User: The target is an acyl carrier protein from Cellulomonas, possibly just one domain, and the binder is a nanobody.

Target sequence: MTAQDVTRHGPGTGPEEIRAVVLRYLARYVDDVAVLDRERLISDGWLDSLAAIGLVAHLERSFGLEVGDEDLELTNFDSLDAVTALVVRKLAG

Starting binder: QVQLQESGGGLVQPGGSLRLSCAASGDFFSIDLVGWYRQAPGHQRELVAVKASTSATLYTESVKGRFTISRDNARKMVYLQMNSLKPEDTAVYYCNAAEDGFFFSSEEDFAYWGQGTQVTVSS

Where is the site?

Advisor: It spans the target's helical residues Y25, R28, Y29 and much of S49 to R61, plus D48, E66 to D69 and L72. Numbering is sequential along each chain, not an antibody scheme. Every structure and outcome here is a model's prediction, plausible but unmeasured.

User: My swaps are all in the binder, and the residues they touch are the target's. Take A to V at positions 52 and 56, in CDR2. A52 rests on A57, while A56 grazes I53 and L72. Gain, loss, or no real change in binding?

Advisor: A predicted loss, with no reliable pose. Either valine may crowd the surface. The starting binder remains the current lead.

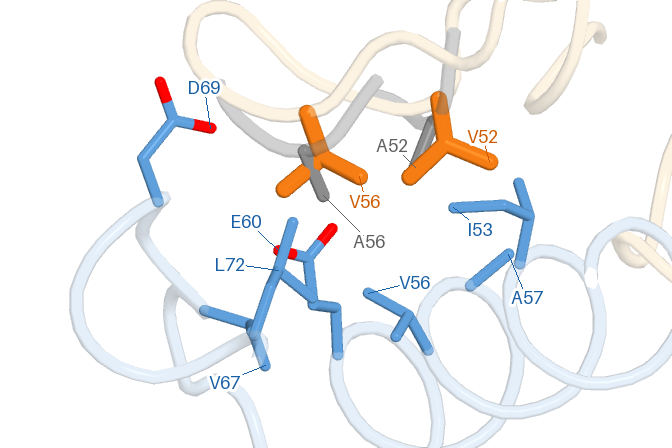
A to V at 52 and 56 near target I53, A57 and L72, with old side chains gray, new ones orange and target residues blue. These views use one predicted model apiece and draw its polar contacts as dashes; the text counts only contacts that most of the models share.

User: Is binding preserved with D to K at position 32 and F to L at 103? D32, in CDR1, salt-bridges R61. F103, in CDR3, lies against R28 and Y29.

Advisor: No, predicted binding falls sharply, and the pose is uncertain. Lysine facing arginine plausibly turns attraction into repulsion, though leucine may contribute.

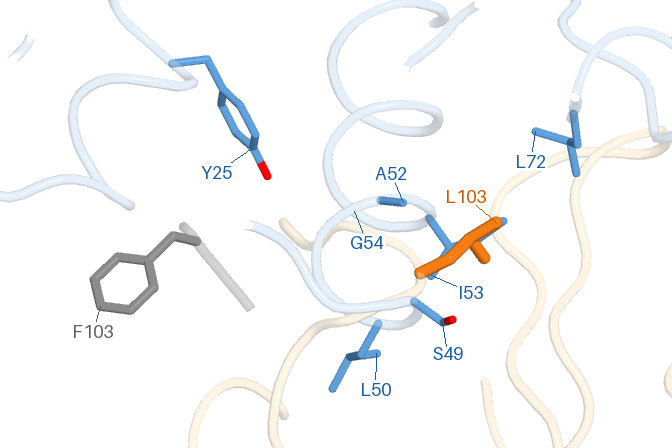
F to L at 103 near target Y25, L50 and I53.

User: Is the binder improved by S to D at position 30 and L to H at 58? S30 brushes R61, and L58, in CDR2, contacts S49.

Advisor: It appears not; modelled binding is far worse, with no dependable pose. Histidine may be too polar beside the target's L50 and I53.

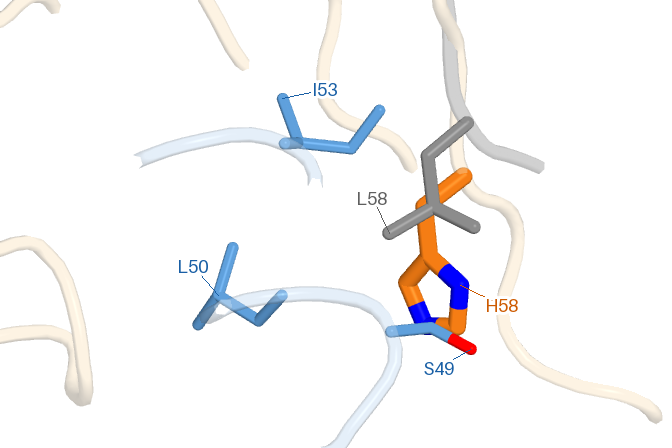
L to H at 58 near target S49, L50 and I53.

User: Say we make S to V at position 55 and F to I at 103. S55 skims the E66 to D69 loop, and F103 meets R28 and Y29. Gain, loss, or neither?

Advisor: A predicted gain, making this mutant the current lead. V55 settles against G68 and D69. I103 contacts L50 and G54, and its backbone hydrogen-bonds to Y29. Closer nonpolar packing at either position could be responsible.

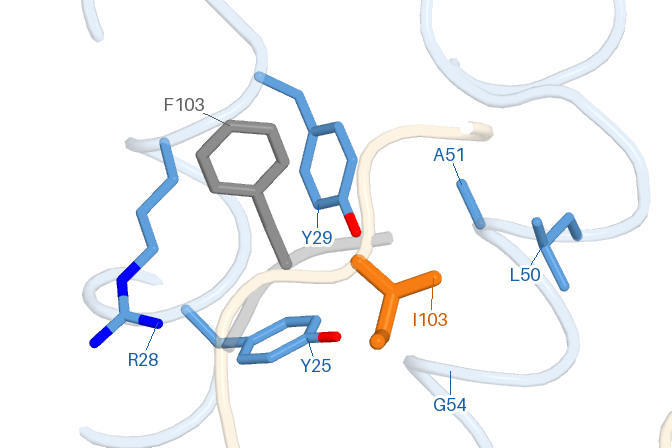
F to I at 103 near target Y29, L50 and G54.

User: Does binding survive L to Y at position 58 and I to F at 103? L58 touches S49 and L50; I103 touches Y29, L50 and G54.

Advisor: No, it is predicted to drop steeply, without a trustworthy pose. The starting binder accommodates F103, so suspicion leans toward the bulky tyrosine.

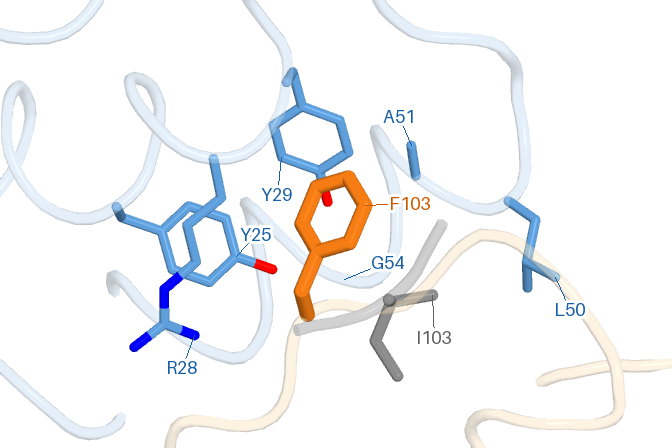
I to F at 103 near target Y29, L50 and G54.

User: Do D to N at position 32 and L to V at 33 help? D32 meets A57 and pairs with R61, while L33 covers I53 and A57.

Advisor: Apparently not; predicted binding worsens. N32 still touches R61 but loses the salt bridge, and V33 hardly reaches A57. Both charge and reach may matter.

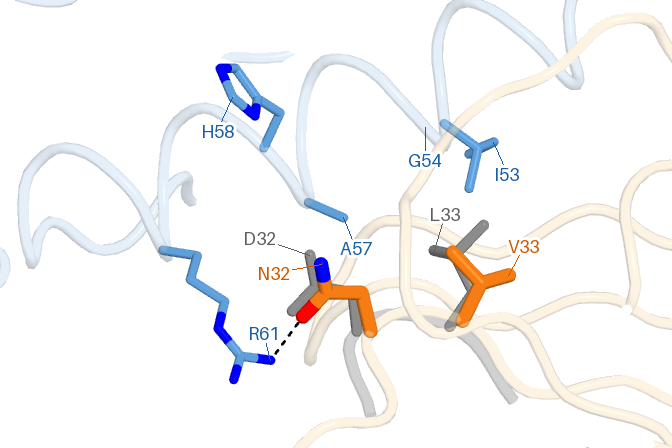
D to N at 32 and L to V at 33 near target I53, A57 and R61.

User: Suppose A to V at position 52 and S to I at 105. A52 sits on A57, and S105 hydrogen-bonds to D48. Gain, loss, or little change?

Advisor: A large predicted loss, with no settled pose. Isoleucine cannot supply serine's hydrogen bond, and V52 again appears in a weaker mutant, so either could be at fault.

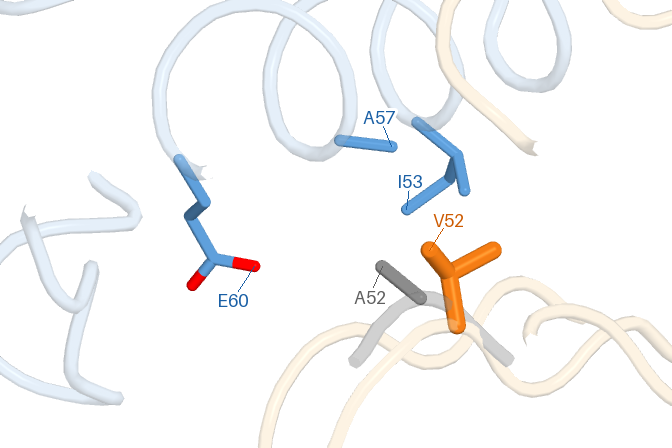
A to V at 52 near target I53, A57 and E60.

User: Is binding preserved with I to Y at position 31 and A to Y at 52? I31 grazes R61, and A52 rests on A57.

Advisor: No, computed binding is greatly reduced and the placement unreliable. A ring probably cannot fit where alanine lies against the helix.

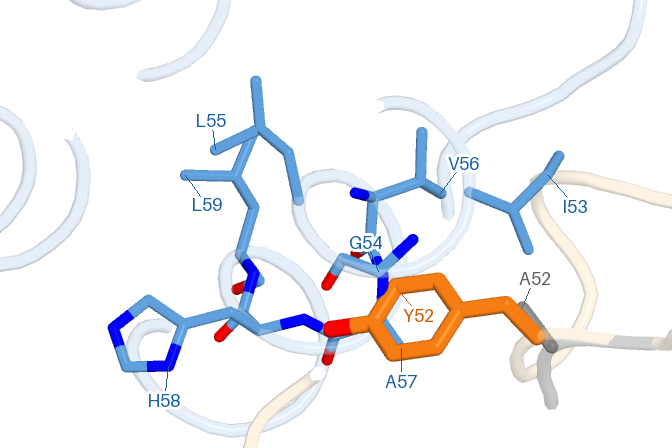
A to Y at 52 near target I53, V56 and A57.

User: Is the binder improved by F to D at position 29 and L to Y at 33? F29's backbone hydrogen-bonds to R61, and L33 covers I53 and A57.

Advisor: It appears not; predicted binding is much worse, with no credible pose. Tyrosine may crowd the helix, or losing phenylalanine may unsettle CDR1.

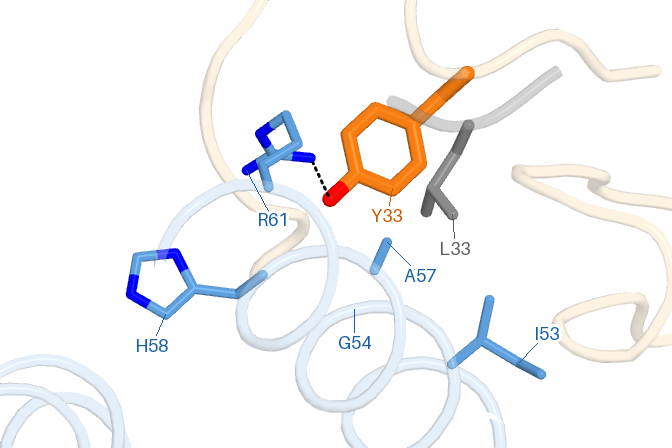
L to Y at 33 near target I53, A57 and R61.

User: Say we make V to S at position 50 and S to T at 105. V50 touches the target's L50, and S105 bonds to D48. Gain, loss, or neither?

Advisor: A predicted loss. S50 only skims L50 and I53, while T105 drops the D48 bond and just brushes Y29. Thinner hydrophobic cover or the missing bond could explain it.

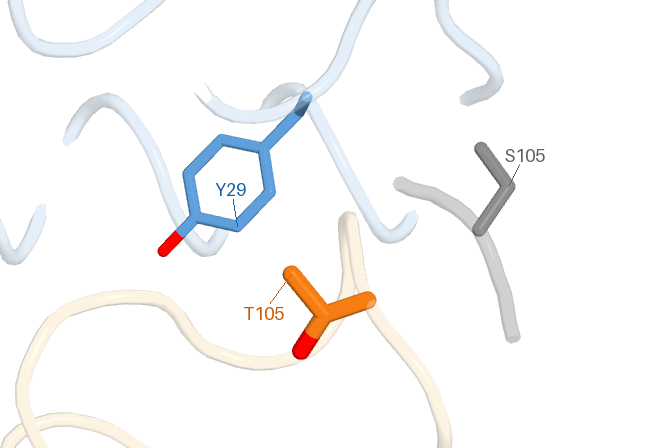
S to T at 105 near target Y29.

User: Does binding hold with S to W at position 30 and L to I at 58? S30 brushes R61, and L58 meets S49 and L50.

Advisor: Yes, it is essentially preserved in the prediction, and the current lead stays. W30 remains peripheral. I58 keeps leucine's contacts and adds I53, suggesting that either side chain suits this patch.

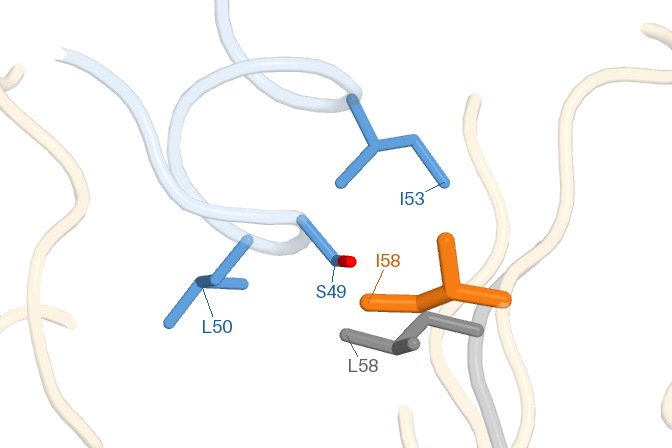
L to I at 58 near target S49, L50 and I53.

User: Do V to G at position 55 and L to G at 58 help? V55 lies on G68 and D69, and L58 on S49 and L50.

Advisor: Apparently not; modelled binding worsens greatly, and no clear pose emerges. Glycines remove both packing side chains and probably loosen CDR2.

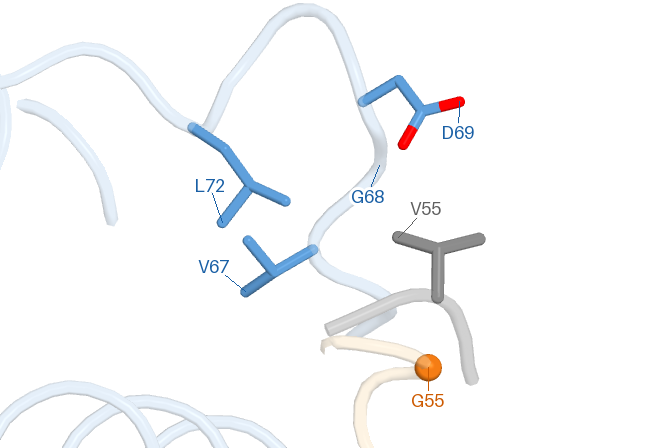
V to G at 55 near target G68, D69 and L72.

User: Consider S to F at position 30 and D to E at 32. S30 grazes R61; D32 salt-bridges it and touches A57. Gain, loss, or little change?

Advisor: A large predicted loss. F30 stays peripheral, and E32 keeps the bridge but leaves A57. The binder's F29 and D100 lose hydrogen bonds to R61 and H58, although D100 gains a bridge to R61. Perhaps the longer acid shifts the loops, so charge alone seems insufficient.

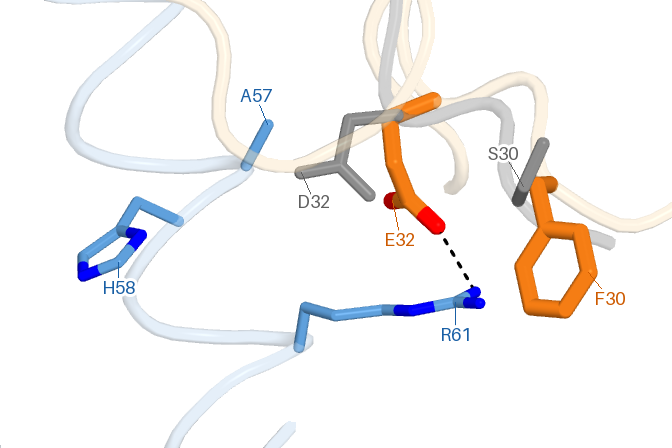
S to F at 30 and D to E at 32 near target A57, H58 and R61.

User: Is binding preserved with A to T at position 52 and F to E at 102? A52 touches A57, and F102 lies against R28 and Y29.

Advisor: Preserved and improved, the model predicts, so this becomes the current lead. T52 reaches I53 as well as A57. E102 makes a backbone hydrogen bond with Y25 and brings negative charge near R28. Either may help. The contacts don't explain why threonine fits here when similarly sized valine appears only in weaker mutants.

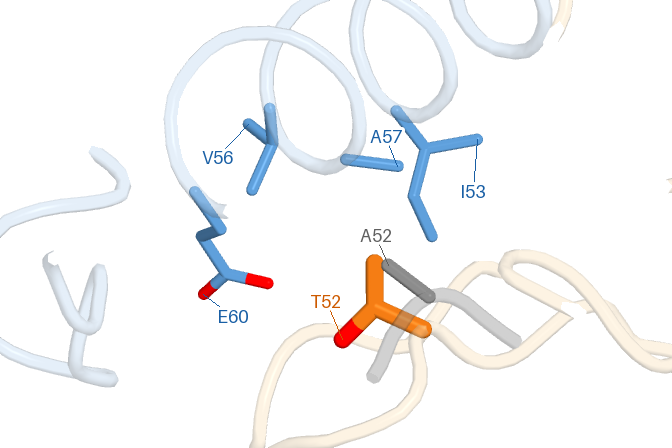
A to T at 52 near target I53, V56 and A57.

User: Is the binder improved by V to I at position 50 and T to Y at 52? V50 now contacts I53, and T52 contacts I53 and A57.

Advisor: It appears not; predicted binding falls heavily, leaving the pose in doubt. Both mutants with Y52 fare badly, which suggests limited room there.

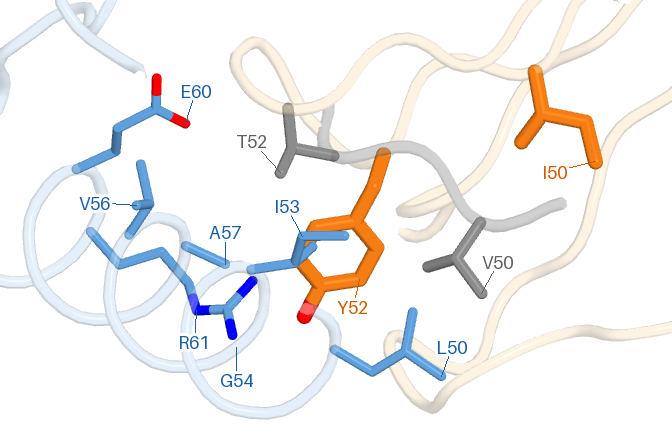
V to I at 50 and T to Y at 52 near target L50, I53 and A57.

User: Say we make T to Y at position 54 and L to I at 58. T54 hydrogen-bonds to E60 and touches E66; L58 covers S49, L50 and I53. Gain, loss, or neither?

Advisor: A predicted gain, and both swaps enter the current lead. Y54 gives up the E60 bond to lie along E66, V67 and G68, while the binder's T52 adds V56. I58 keeps the same partners, so the ring's broad contact with the loop is the likelier cause.

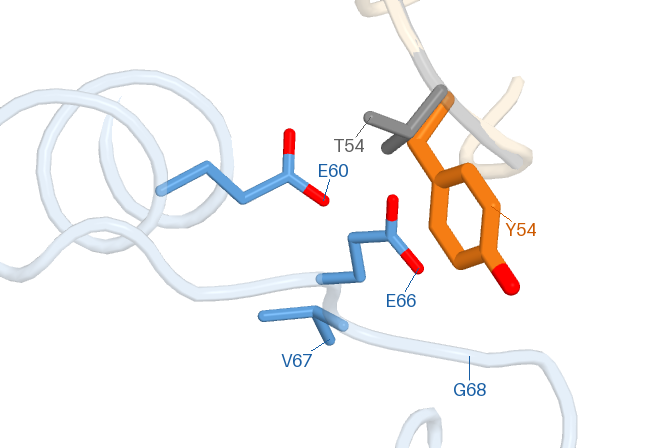
T to Y at 54 near target E60, E66, V67 and G68.

User: Does binding hold with L to I at position 33 and S to R at 106? L33 covers I53 and A57, and S106 skims L50.

Advisor: No, predicted binding is reduced. Both new residues keep the old partners, but the binder's A56 loses I53, F110 loses L50, and V50 shifts from I53 to L50. The hydrophobic patch may be less well covered.

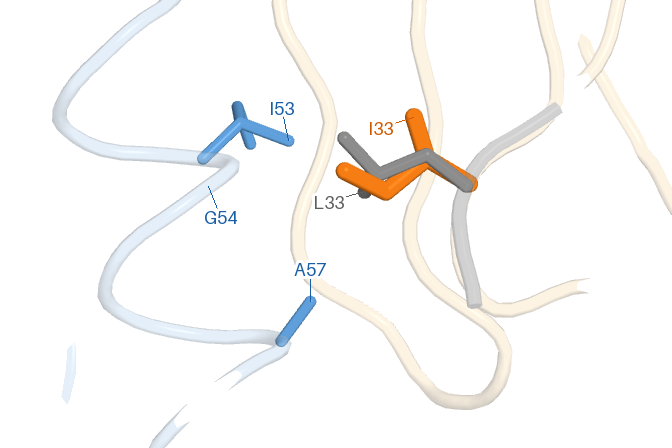
L to I at 33 near target I53, G54 and A57.

User: Do V to D at position 55 and I to L at 103 help? V55 rests on G68 and D69, and I103 now on R28 and Y29.

Advisor: Apparently not; computed binding worsens. L103 adds Y25, but D55 scarcely touches the loop, and the binder's Y54 loses V67 and G68. The target's acidic E66 and D69 plausibly repel aspartate.

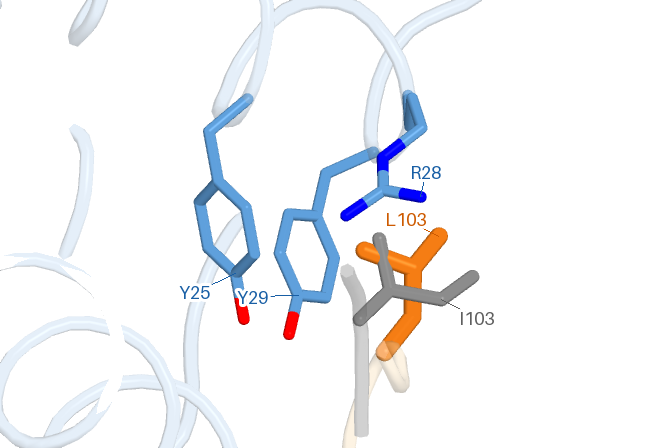
I to L at 103 near target Y25, R28 and Y29.

User: Suppose I to N at position 58 and I to P at 103. I58 covers S49, L50 and I53, and I103 meets R28 and Y29. Gain, loss, or little change?

Advisor: A large predicted loss. N58 hydrogen-bonds to S49 but leaves L50, and P103 adds Y25. The binder's T52 and A56 lose I53, and F104 loses G54. Polar bonds seem a poor trade for hydrophobic cover, though proline may also distort CDR3.

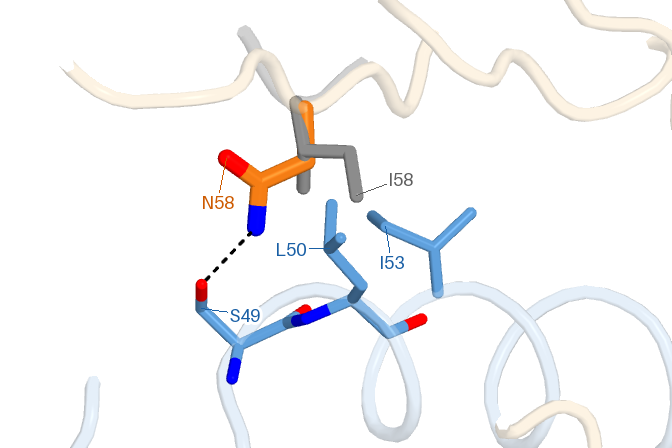
I to N at 58 near target S49, L50 and I53.

User: Which design comes out best, and what does this target want?

Advisor: The current lead, carrying T52, Y54, V55, I58, E102 and I103, is predicted to bind far better than the start, with a confidently modelled interface.

Final binder: QVQLQESGGGLVQPGGSLRLSCAASGDFFSIDLVGWYRQAPGHQRELVAVKTSYVATIYTESVKGRFTISRDNARKMVYLQMNSLKPEDTAVYYCNAAEDGEIFSSEEDFAYWGQGTQVTVSS

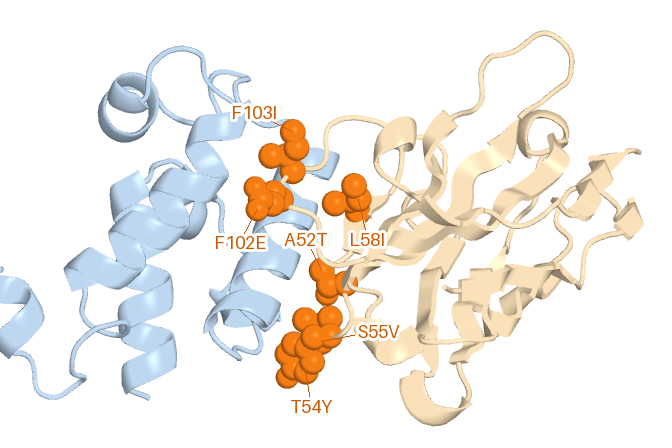
The whole final complex, with the target pale blue, the binder pale orange and changed side chains as orange spheres.

The predictions favor nonpolar cover over the target's L50, I53 and A57, supplied by the binder's L33, L47, V50, A56, F104, F110 and isoleucine or leucine at 58, with a compact threonine at 52. They favor binder Y54 and V55 along the target's E66 to D69 loop, and I103 against its R28 and Y29. Acids suit the flanking arginines: binder D32 salt-bridges R61, and E102 salt-bridges R28.

They disfavor tyrosine at binder positions 33, 52 and 58, polar residues or glycine at 58, aspartate or glycine at 55, and replacing D32 or S105. Because the swaps come in pairs, each single-position preference remains an inference.